Designing a minibinder against FlaF

The target was the flagellar biosynthesis regulator FlaF from Methylobacterium.

Target sequence: MSYALNAYARTSRSVMTPREAEAAVLTKAAQRLQIVRDDWANQTAELVPALNFNQKLWTILATASTEQDSPLPPEMKQSMVNLATFVFRRSIETMAEPAPEKLTAIININLNLAAGLSGR

Starting binder sequence: MTKLEKAKEKLRKKIEKAIKTGRNIPMFKFFLEQLDKAKTEQVFVMVKSSFEINQKKDPEKLLRELL

Modelled complex:
Amino acid sequence: MSYALNAYARTSRSVMTPREAEAAVLTKAAQRLQIVRDDWANQTAELVPALNFNQKLWTILATASTEQDSPLPPEMKQSMVNLATFVFRRSIETMAEPAPEKLTAIININLNLAAGLSGR
Amino acid sequence: MTKLEKAKEKLRKKIEKAIKTGRNIPMFKFFLEQLDKAKTEQVFVMVKSSFEINQKKDPEKLLRELL
């Protein structure tokens, strides 16, 4: 049972479309940040790792949007870069002066994008 | 010159070289700005890792590694 279930999970992940994978990772990153925001007193050690994970994701998204074979319209490509730079700037500000409310904008950006990718 | 300042200068030269060699991604100028402002190793590492990820050729593979 456990072996077959693990093999099935691996196979399902490999057939996930790029948009489904993006939405799943956006949600995962947002959930990590939500835990830090909502359990602030106990999550001191997780803040920087959660921010780094989310920044890694946004750099990947921004890079993909600017590739020459990307089908995105030019204004959408610019919007992805603008969002990524906002997230980057807010992440640095939060590392410098930690406060849980600073995470809310980052969380909402992730979840809104994930929702758009999943359901339009 | 401190260890951080030496590391920042090394990374700066890499980013400037990448801009000159034709993969002029709009974020590279942003990375230079953030690198200049970086006062801690934590911020420096975030800038460095972001630049290194931006340089890689297979963003879909990288994304799936985060799943």

Nothing was tested at the bench, so all structures and effects on binding are a model's predictions.

Round 1. The change F28M, in helix 2 of the starting binder, was predicted to stabilize the complex. Neither phenylalanine nor methionine kept steady contact with FlaF, so any benefit was presumably indirect. Elsewhere, binder R23 gained a salt bridge to target E67 as binder P59 lost touch with it, and binder E60 settled against target P18. This design became the template, the best so far and the base for further changes.

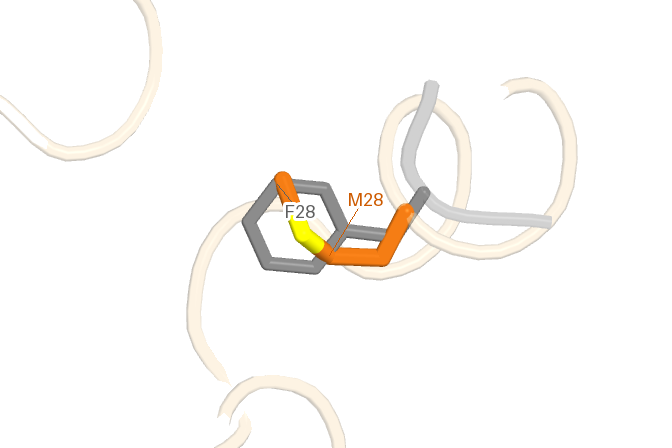
F28M, with the old side chain in gray and the new in orange; target residues, blue in close-ups, are too distant to appear here. Each close-up shows one of several predicted models, with close polar atoms joined by dashes; the description keeps to bonds found in a majority of the models.

Round 2. With F30Y, also in helix 2, predicted affinity fell. The phenylalanine had rested against target T85, F88 and R89. Tyrosine kept T85 and F88 but lost R89, and a salt bridge from binder E33 to that arginine disappeared too. The added hydroxyl may have shifted the ring away from the arginine's side chain. The template kept F30.

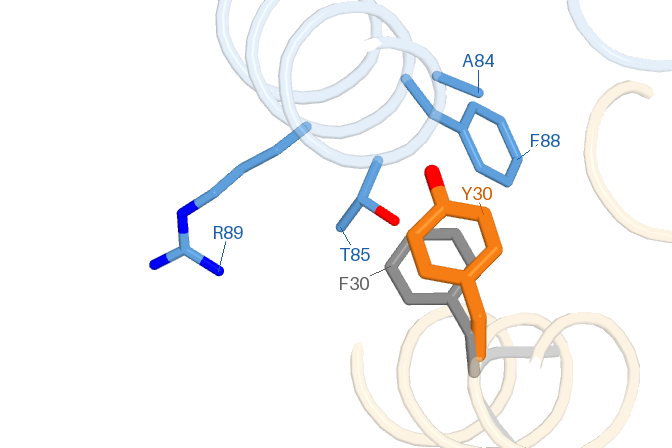
F30Y beside target A84, T85, F88 and R89.

Round 3. Pairing F30Y with L63W in helix 4 ranked far lower than the template. This time the tyrosine touched target T85 and hydrogen-bonded to the A84 backbone, giving up F88 and R89. Binder L63 had nestled among target A21, E22 and V25; tryptophan left A21 and reached L57, I60 and L61, while binder L67 lost target M16. Since F30Y alone cost less, the bulky tryptophan probably added to the damage by displacing helix 4. Neither change was kept.

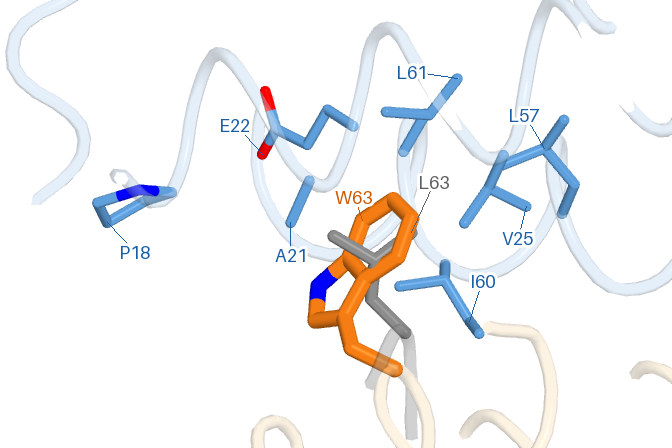
L63W among target A21, E22, V25, L57, I60 and L61.

Round 4. M46N in helix 3 and L66M in helix 4 came together, and the modelled interface deteriorated. Binder M46 had stretched across target L51, N52, Q55, F88, S91 and M95, whereas the shorter, polar asparagine offered only hydrogen bonds to N52 and Q55. Methionine at 66 preserved most of leucine's contacts, trading target I60 for K56. Lost hydrophobic packing at 46 seems the likelier cause, though neither change was tried alone. Both were dropped.

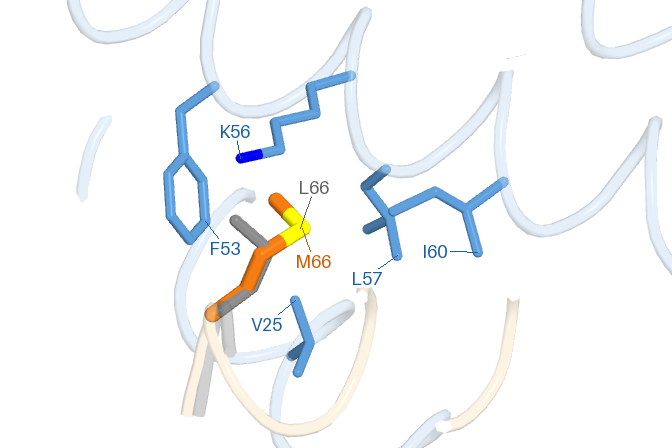
L66M with target V25, F53, K56, L57 and I60.

Round 5. The predicted effect of S50Y in helix 3 plus P59Y in helix 4 was strongly negative. Tyrosine at 50 replaced serine's hydrogen bond to target T59 with simple packing. At 59, where proline had touched target A64, tyrosine also reached T63 and hydrogen-bonded to E67. However, binder N24 lost its hydrogen bond to target T66, and binder Q34 and M46 left target F88 and L51, respectively. Fitting in two large rings may have disturbed the wider interface, and the template stood.

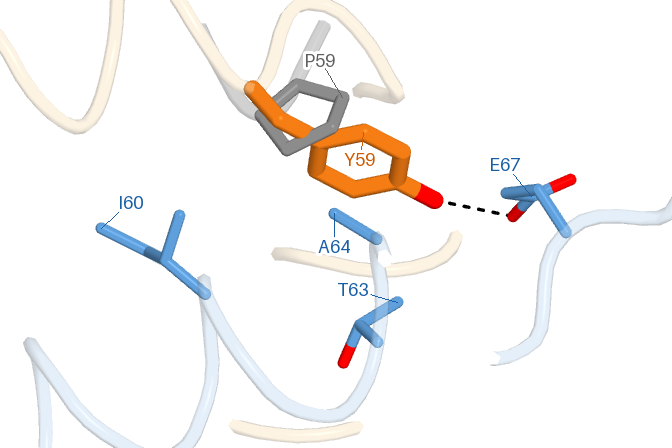
P59Y near target I60, T63, A64 and E67.

Round 6. On its own, L63K was predicted to destabilize the complex. Lysine formed a salt bridge with target E22 and touched I60, but gave up leucine's contacts with A21 and V25. Binder L67 also lost target A21, and binder E60 ended up near the like charge of target E22. The new ion pair apparently could not repay the loss of a snug nonpolar fit, so leucine stayed.

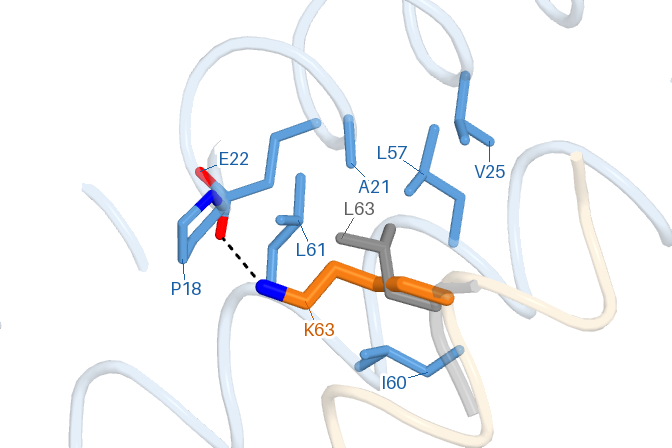
L63K with target A21, E22, V25 and I60 among its neighbours.

Round 7. Q34I in helix 2 and I53F in helix 3 made predicted affinity fall sharply. Glutamine at 34 had touched target F88 and I92, but isoleucine reached only I92. Phenylalanine at 53 stayed against target K56 while exchanging T59 for I60. Both new side chains were hydrophobic, yet their shapes may have suited these surfaces poorly. These modest shifts did not explain so large a fall, and the pair was discarded.

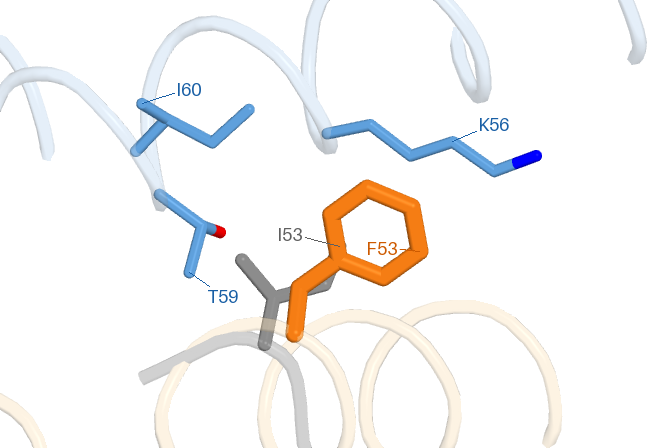
I53F next to target K56, T59 and I60.

Round 8. Combining N24Y, in the loop before helix 2, with L66V ranked far lower. Tyrosine leaned on target T66 without asparagine's hydrogen bond. Binder L66 had covered target V25, F53, L57 and I60 while its backbone hydrogen-bonded to K28; valine retained only F53. Binder L67 lost target M16 as well. Valine was probably too short for this hydrophobic patch, although the loop change may have shared the blame. The template was unchanged.

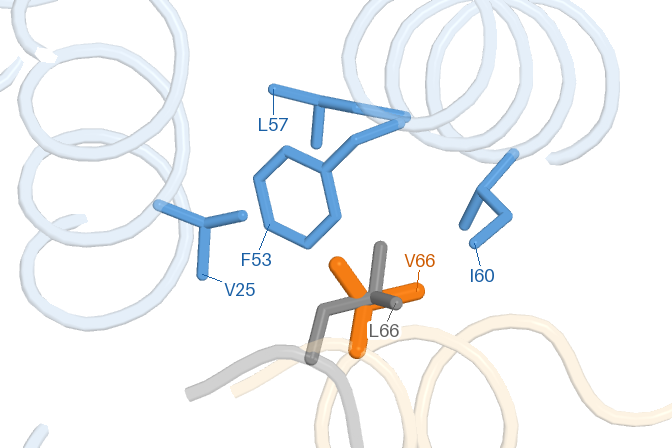
L66V facing target V25, F53, L57 and I60.

Round 9. With N24H in the loop and N54A in helix 3, the modelled interface improved. Histidine preserved the hydrogen bond to target T66 and added packing against T63 and E67. Alanine gave up a hydrogen bond to target T63 and only grazed T59 and T63. Because both positions met T63, the smaller residue at 54 may have made room for the histidine ring, but their contributions could not be separated. Both entered the template.

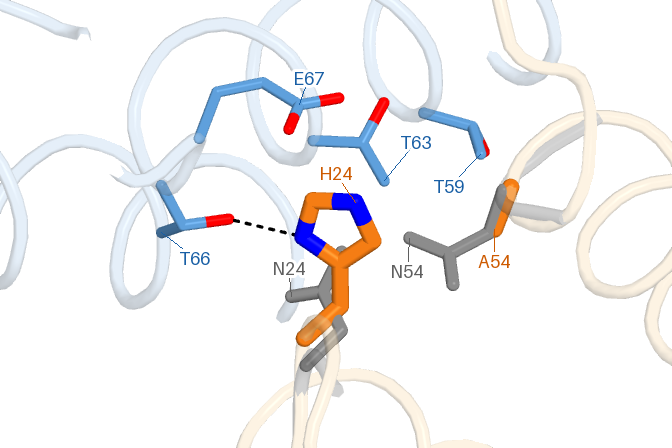
N24H and N54A around target T59, T63, T66 and E67.

Round 10. F30M, together with L62I in helix 4, had a negative predicted effect. Isoleucine touched target I60 just as leucine had, while methionine at 30 held target T85 and F88 but lost R89. The neighbourhood of target F88 also rearranged: binder F31 and M46 left it, binder M27 arrived, and binder Q34 hydrogen-bonded to its backbone. A flexible chain may have organized this cluster less well than a ring, though L62I could have contributed. Neither was carried forward.

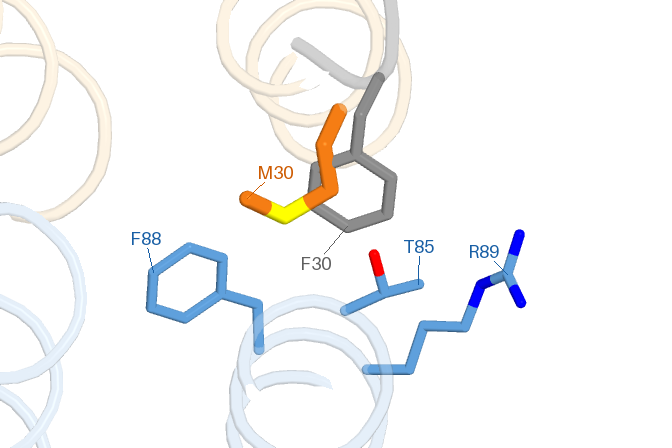
F30M against target T85, F88 and R89.

Round 11. Reversing a charge in helix 4 with R64E left predicted affinity essentially level. Arginine had hydrogen-bonded to the backbone of target M16, and glutamate found no lasting partner on FlaF. Meanwhile, binder H24 gained a hydrogen bond to target E67. Either the arginine's bond was worth little or the gain elsewhere offset its loss. The template retained R64.

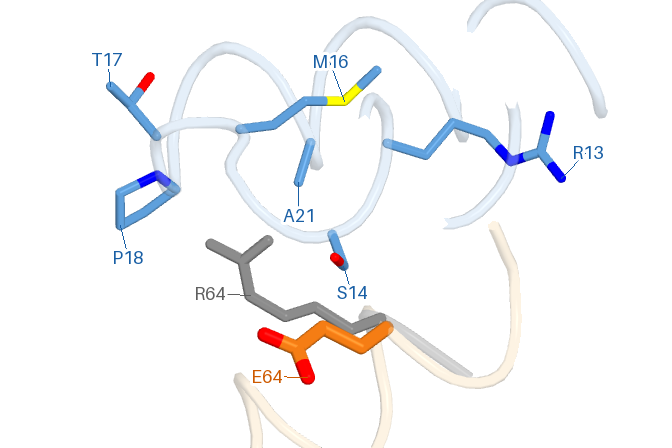
R64E near target R13, S14, M16, T17, P18 and A21.

Round 12. After P26E in helix 2 and Q42D in helix 3, predicted affinity rose. Proline had only brushed target V81, whereas glutamate lay against it and hydrogen-bonded to Q78. Position 42 switched from target M95 to V48. Binder H24 also gained a hydrogen bond to target E67, and binder Q34 met target I92. The new contacts may have helped, as may freeing the backbone from proline's ring. Both changes joined the template.

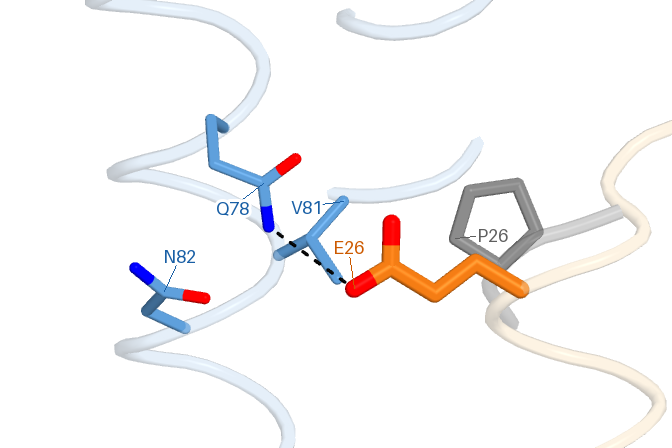
P26E alongside target Q78, V81 and N82.

Round 13. Enlarging a helix 2 ring with F31W made no clear difference to the ranking. Tryptophan maintained the contact with target F88 and extended to T59. Binder S50 gained a hydrogen bond to that threonine and binder M27 reached target V81, but binder Q34 lost target I92. The site seemed to have room for a larger aromatic residue without rewarding it, and F31 remained.

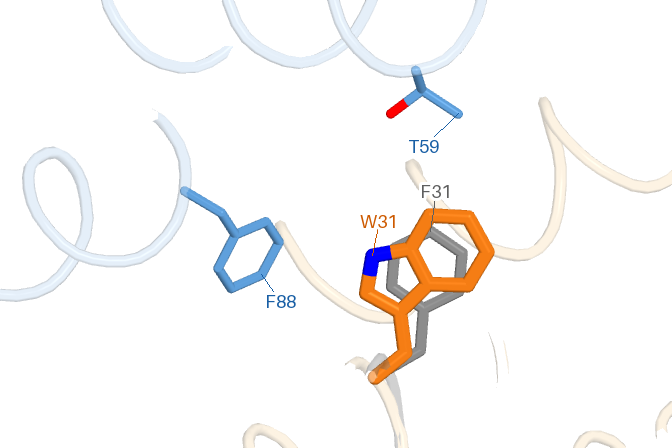
F31W with target T59 and F88.

Round 14. L63E was predicted to destabilize the complex severely. Glutamate placed its negative charge close to target E22 and, although it touched I60, abandoned A21 and V25. Binder L67 shifted from target M16 and A21 to A24. Lysine had lost similar packing at a smaller cost, which suggests that charge repulsion compounded the removal of a well-fitted leucine. The change was rejected.

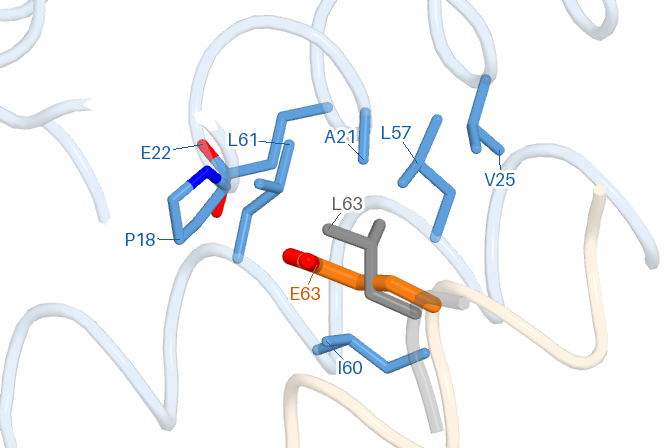
L63E amid target residues including A21, E22, V25 and I60.

Round 15. When E26K was combined with V47R in helix 3, the modelled interface deteriorated greatly. Lysine still hydrogen-bonded to target Q78 but lost V81. Arginine replaced valine's packing against target F88 with hydrogen bonds to Q55 and the F88 backbone, plus contact with I92. Binder F31 and Q34 both came away from target F88. A long, charged side chain plausibly disrupted this largely nonpolar cluster, although the charge reversal at 26 may also have mattered. Both were set aside.

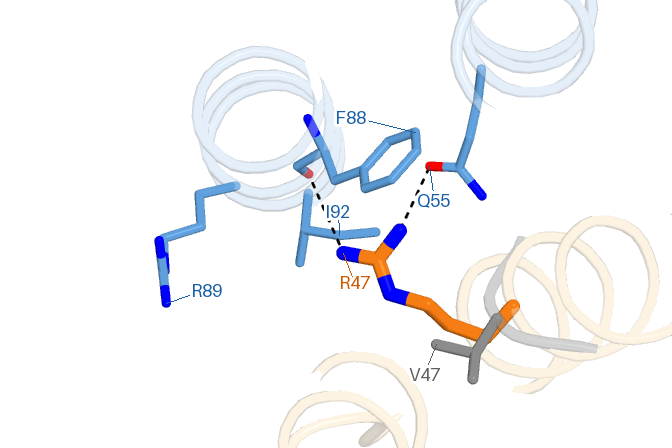
V47R among target Q55, F88, R89 and I92.

Round 16. F30L with D42N had a roughly neutral predicted effect. Asparagine touched target V48 as aspartate had. Leucine kept target T85 and F88 but lost R89, which instead formed a salt bridge with binder E33. That bridge may have offset the reduced packing, which included binder M46 leaving target L51, F88 and S91. A ring at 30 therefore appeared dispensable in this pairing, but the template stayed as it was.

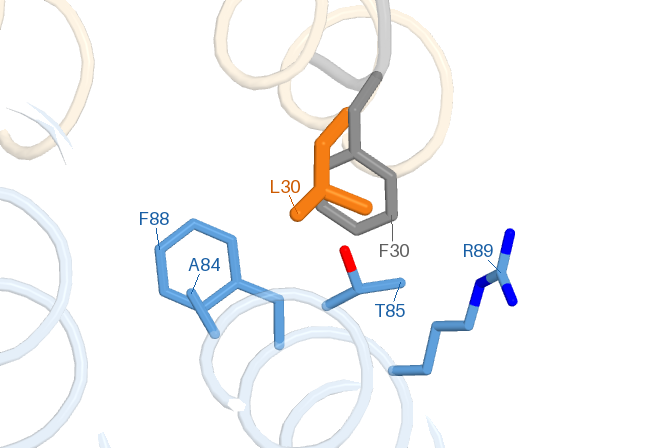
F30L near target A84, T85, F88 and R89.

Round 17. The pair F31Y and V47L ranked about level with the template. Both new side chains stayed against target F88, like those they replaced. Elsewhere, binder Q34 lost target F88, binder I53 lost target I60, and binder R64 lost its hydrogen bond to the backbone of target R13. Preserving aromatic and aliphatic character around F88 was apparently enough to hold the ranking. Neither change was adopted.

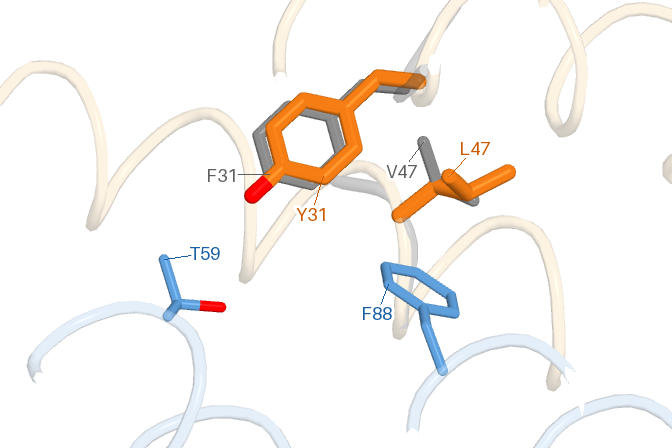
F31Y and V47L beside target T59 and F88.

Round 18. With E26N, predicted affinity hardly moved. The shorter asparagine lost both the hydrogen bond to target Q78 and the packing against V81, and binder H24 let go of target E67. Those interactions thus seemed to contribute little. The gain in round 12 may have owed more to removing proline, or to Q42D, than to glutamate's own contacts. The template kept E26.

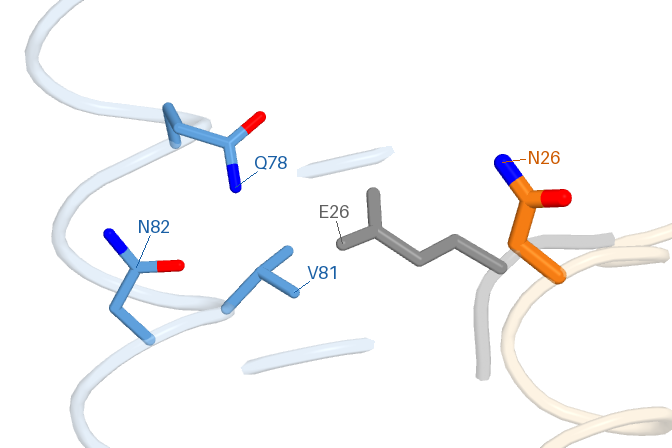
E26N with target Q78, V81 and N82.

The best design overall was the template from round 12, carrying N24H, P26E, F28M, Q42D and N54A. It ranked far higher than the starting binder, and its interface was predicted with confidence.

Final binder sequence: MTKLEKAKEKLRKKIEKAIKTGRHIEMMKFFLEQLDKAKTEDVFVMVKSSFEIAQKKDPEKLLRELL

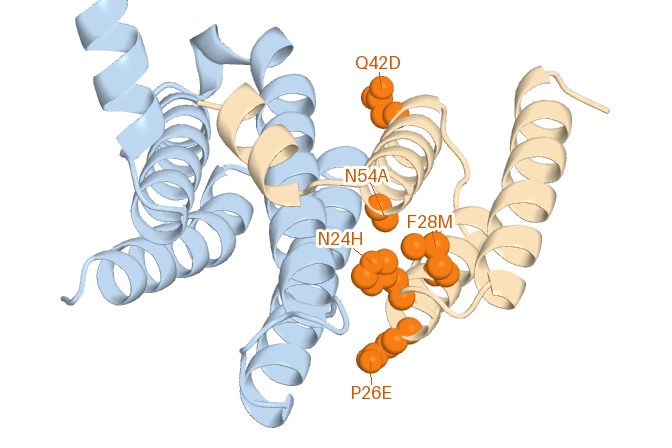
The whole final complex, with FlaF in pale blue, the binder in pale orange and the side chains that differ from the start as orange spheres.

The predictions favor a binder that covers two largely hydrophobic areas of FlaF with closely fitted side chains. In one, binder L63, L66 and L67 lay across target M16, A21, V25, F53, L57 and I60, with backbone hydrogen bonds to K28. Leucine was preferred at 63 and 66, although alternatives at 66 were tried only in pairs. In the other, binder F30, F31, Q34, M46 and V47 gathered around target F88. Here the predictions favor phenylalanine or perhaps leucine at 30, an aromatic ring at 31, a long nonpolar chain at 46, and valine or leucine at 47.

Outside these areas, the predictions favor histidine at binder position 24, hydrogen-bonded to target T66, together with alanine at 54, as well as methionine at 28. Glutamate or asparagine served at 26, and aspartate or asparagine at 42. The clearest things to avoid are tyrosine at 30 and a charge at 63, especially a negative one beside target E22. Paired changes also warn against tryptophan at 63, valine at 66, asparagine at 46, arginine at 47 and large rings at 50, 53 or 59. New hydrogen bonds and salt bridges seldom made up for lost hydrophobic packing in these models.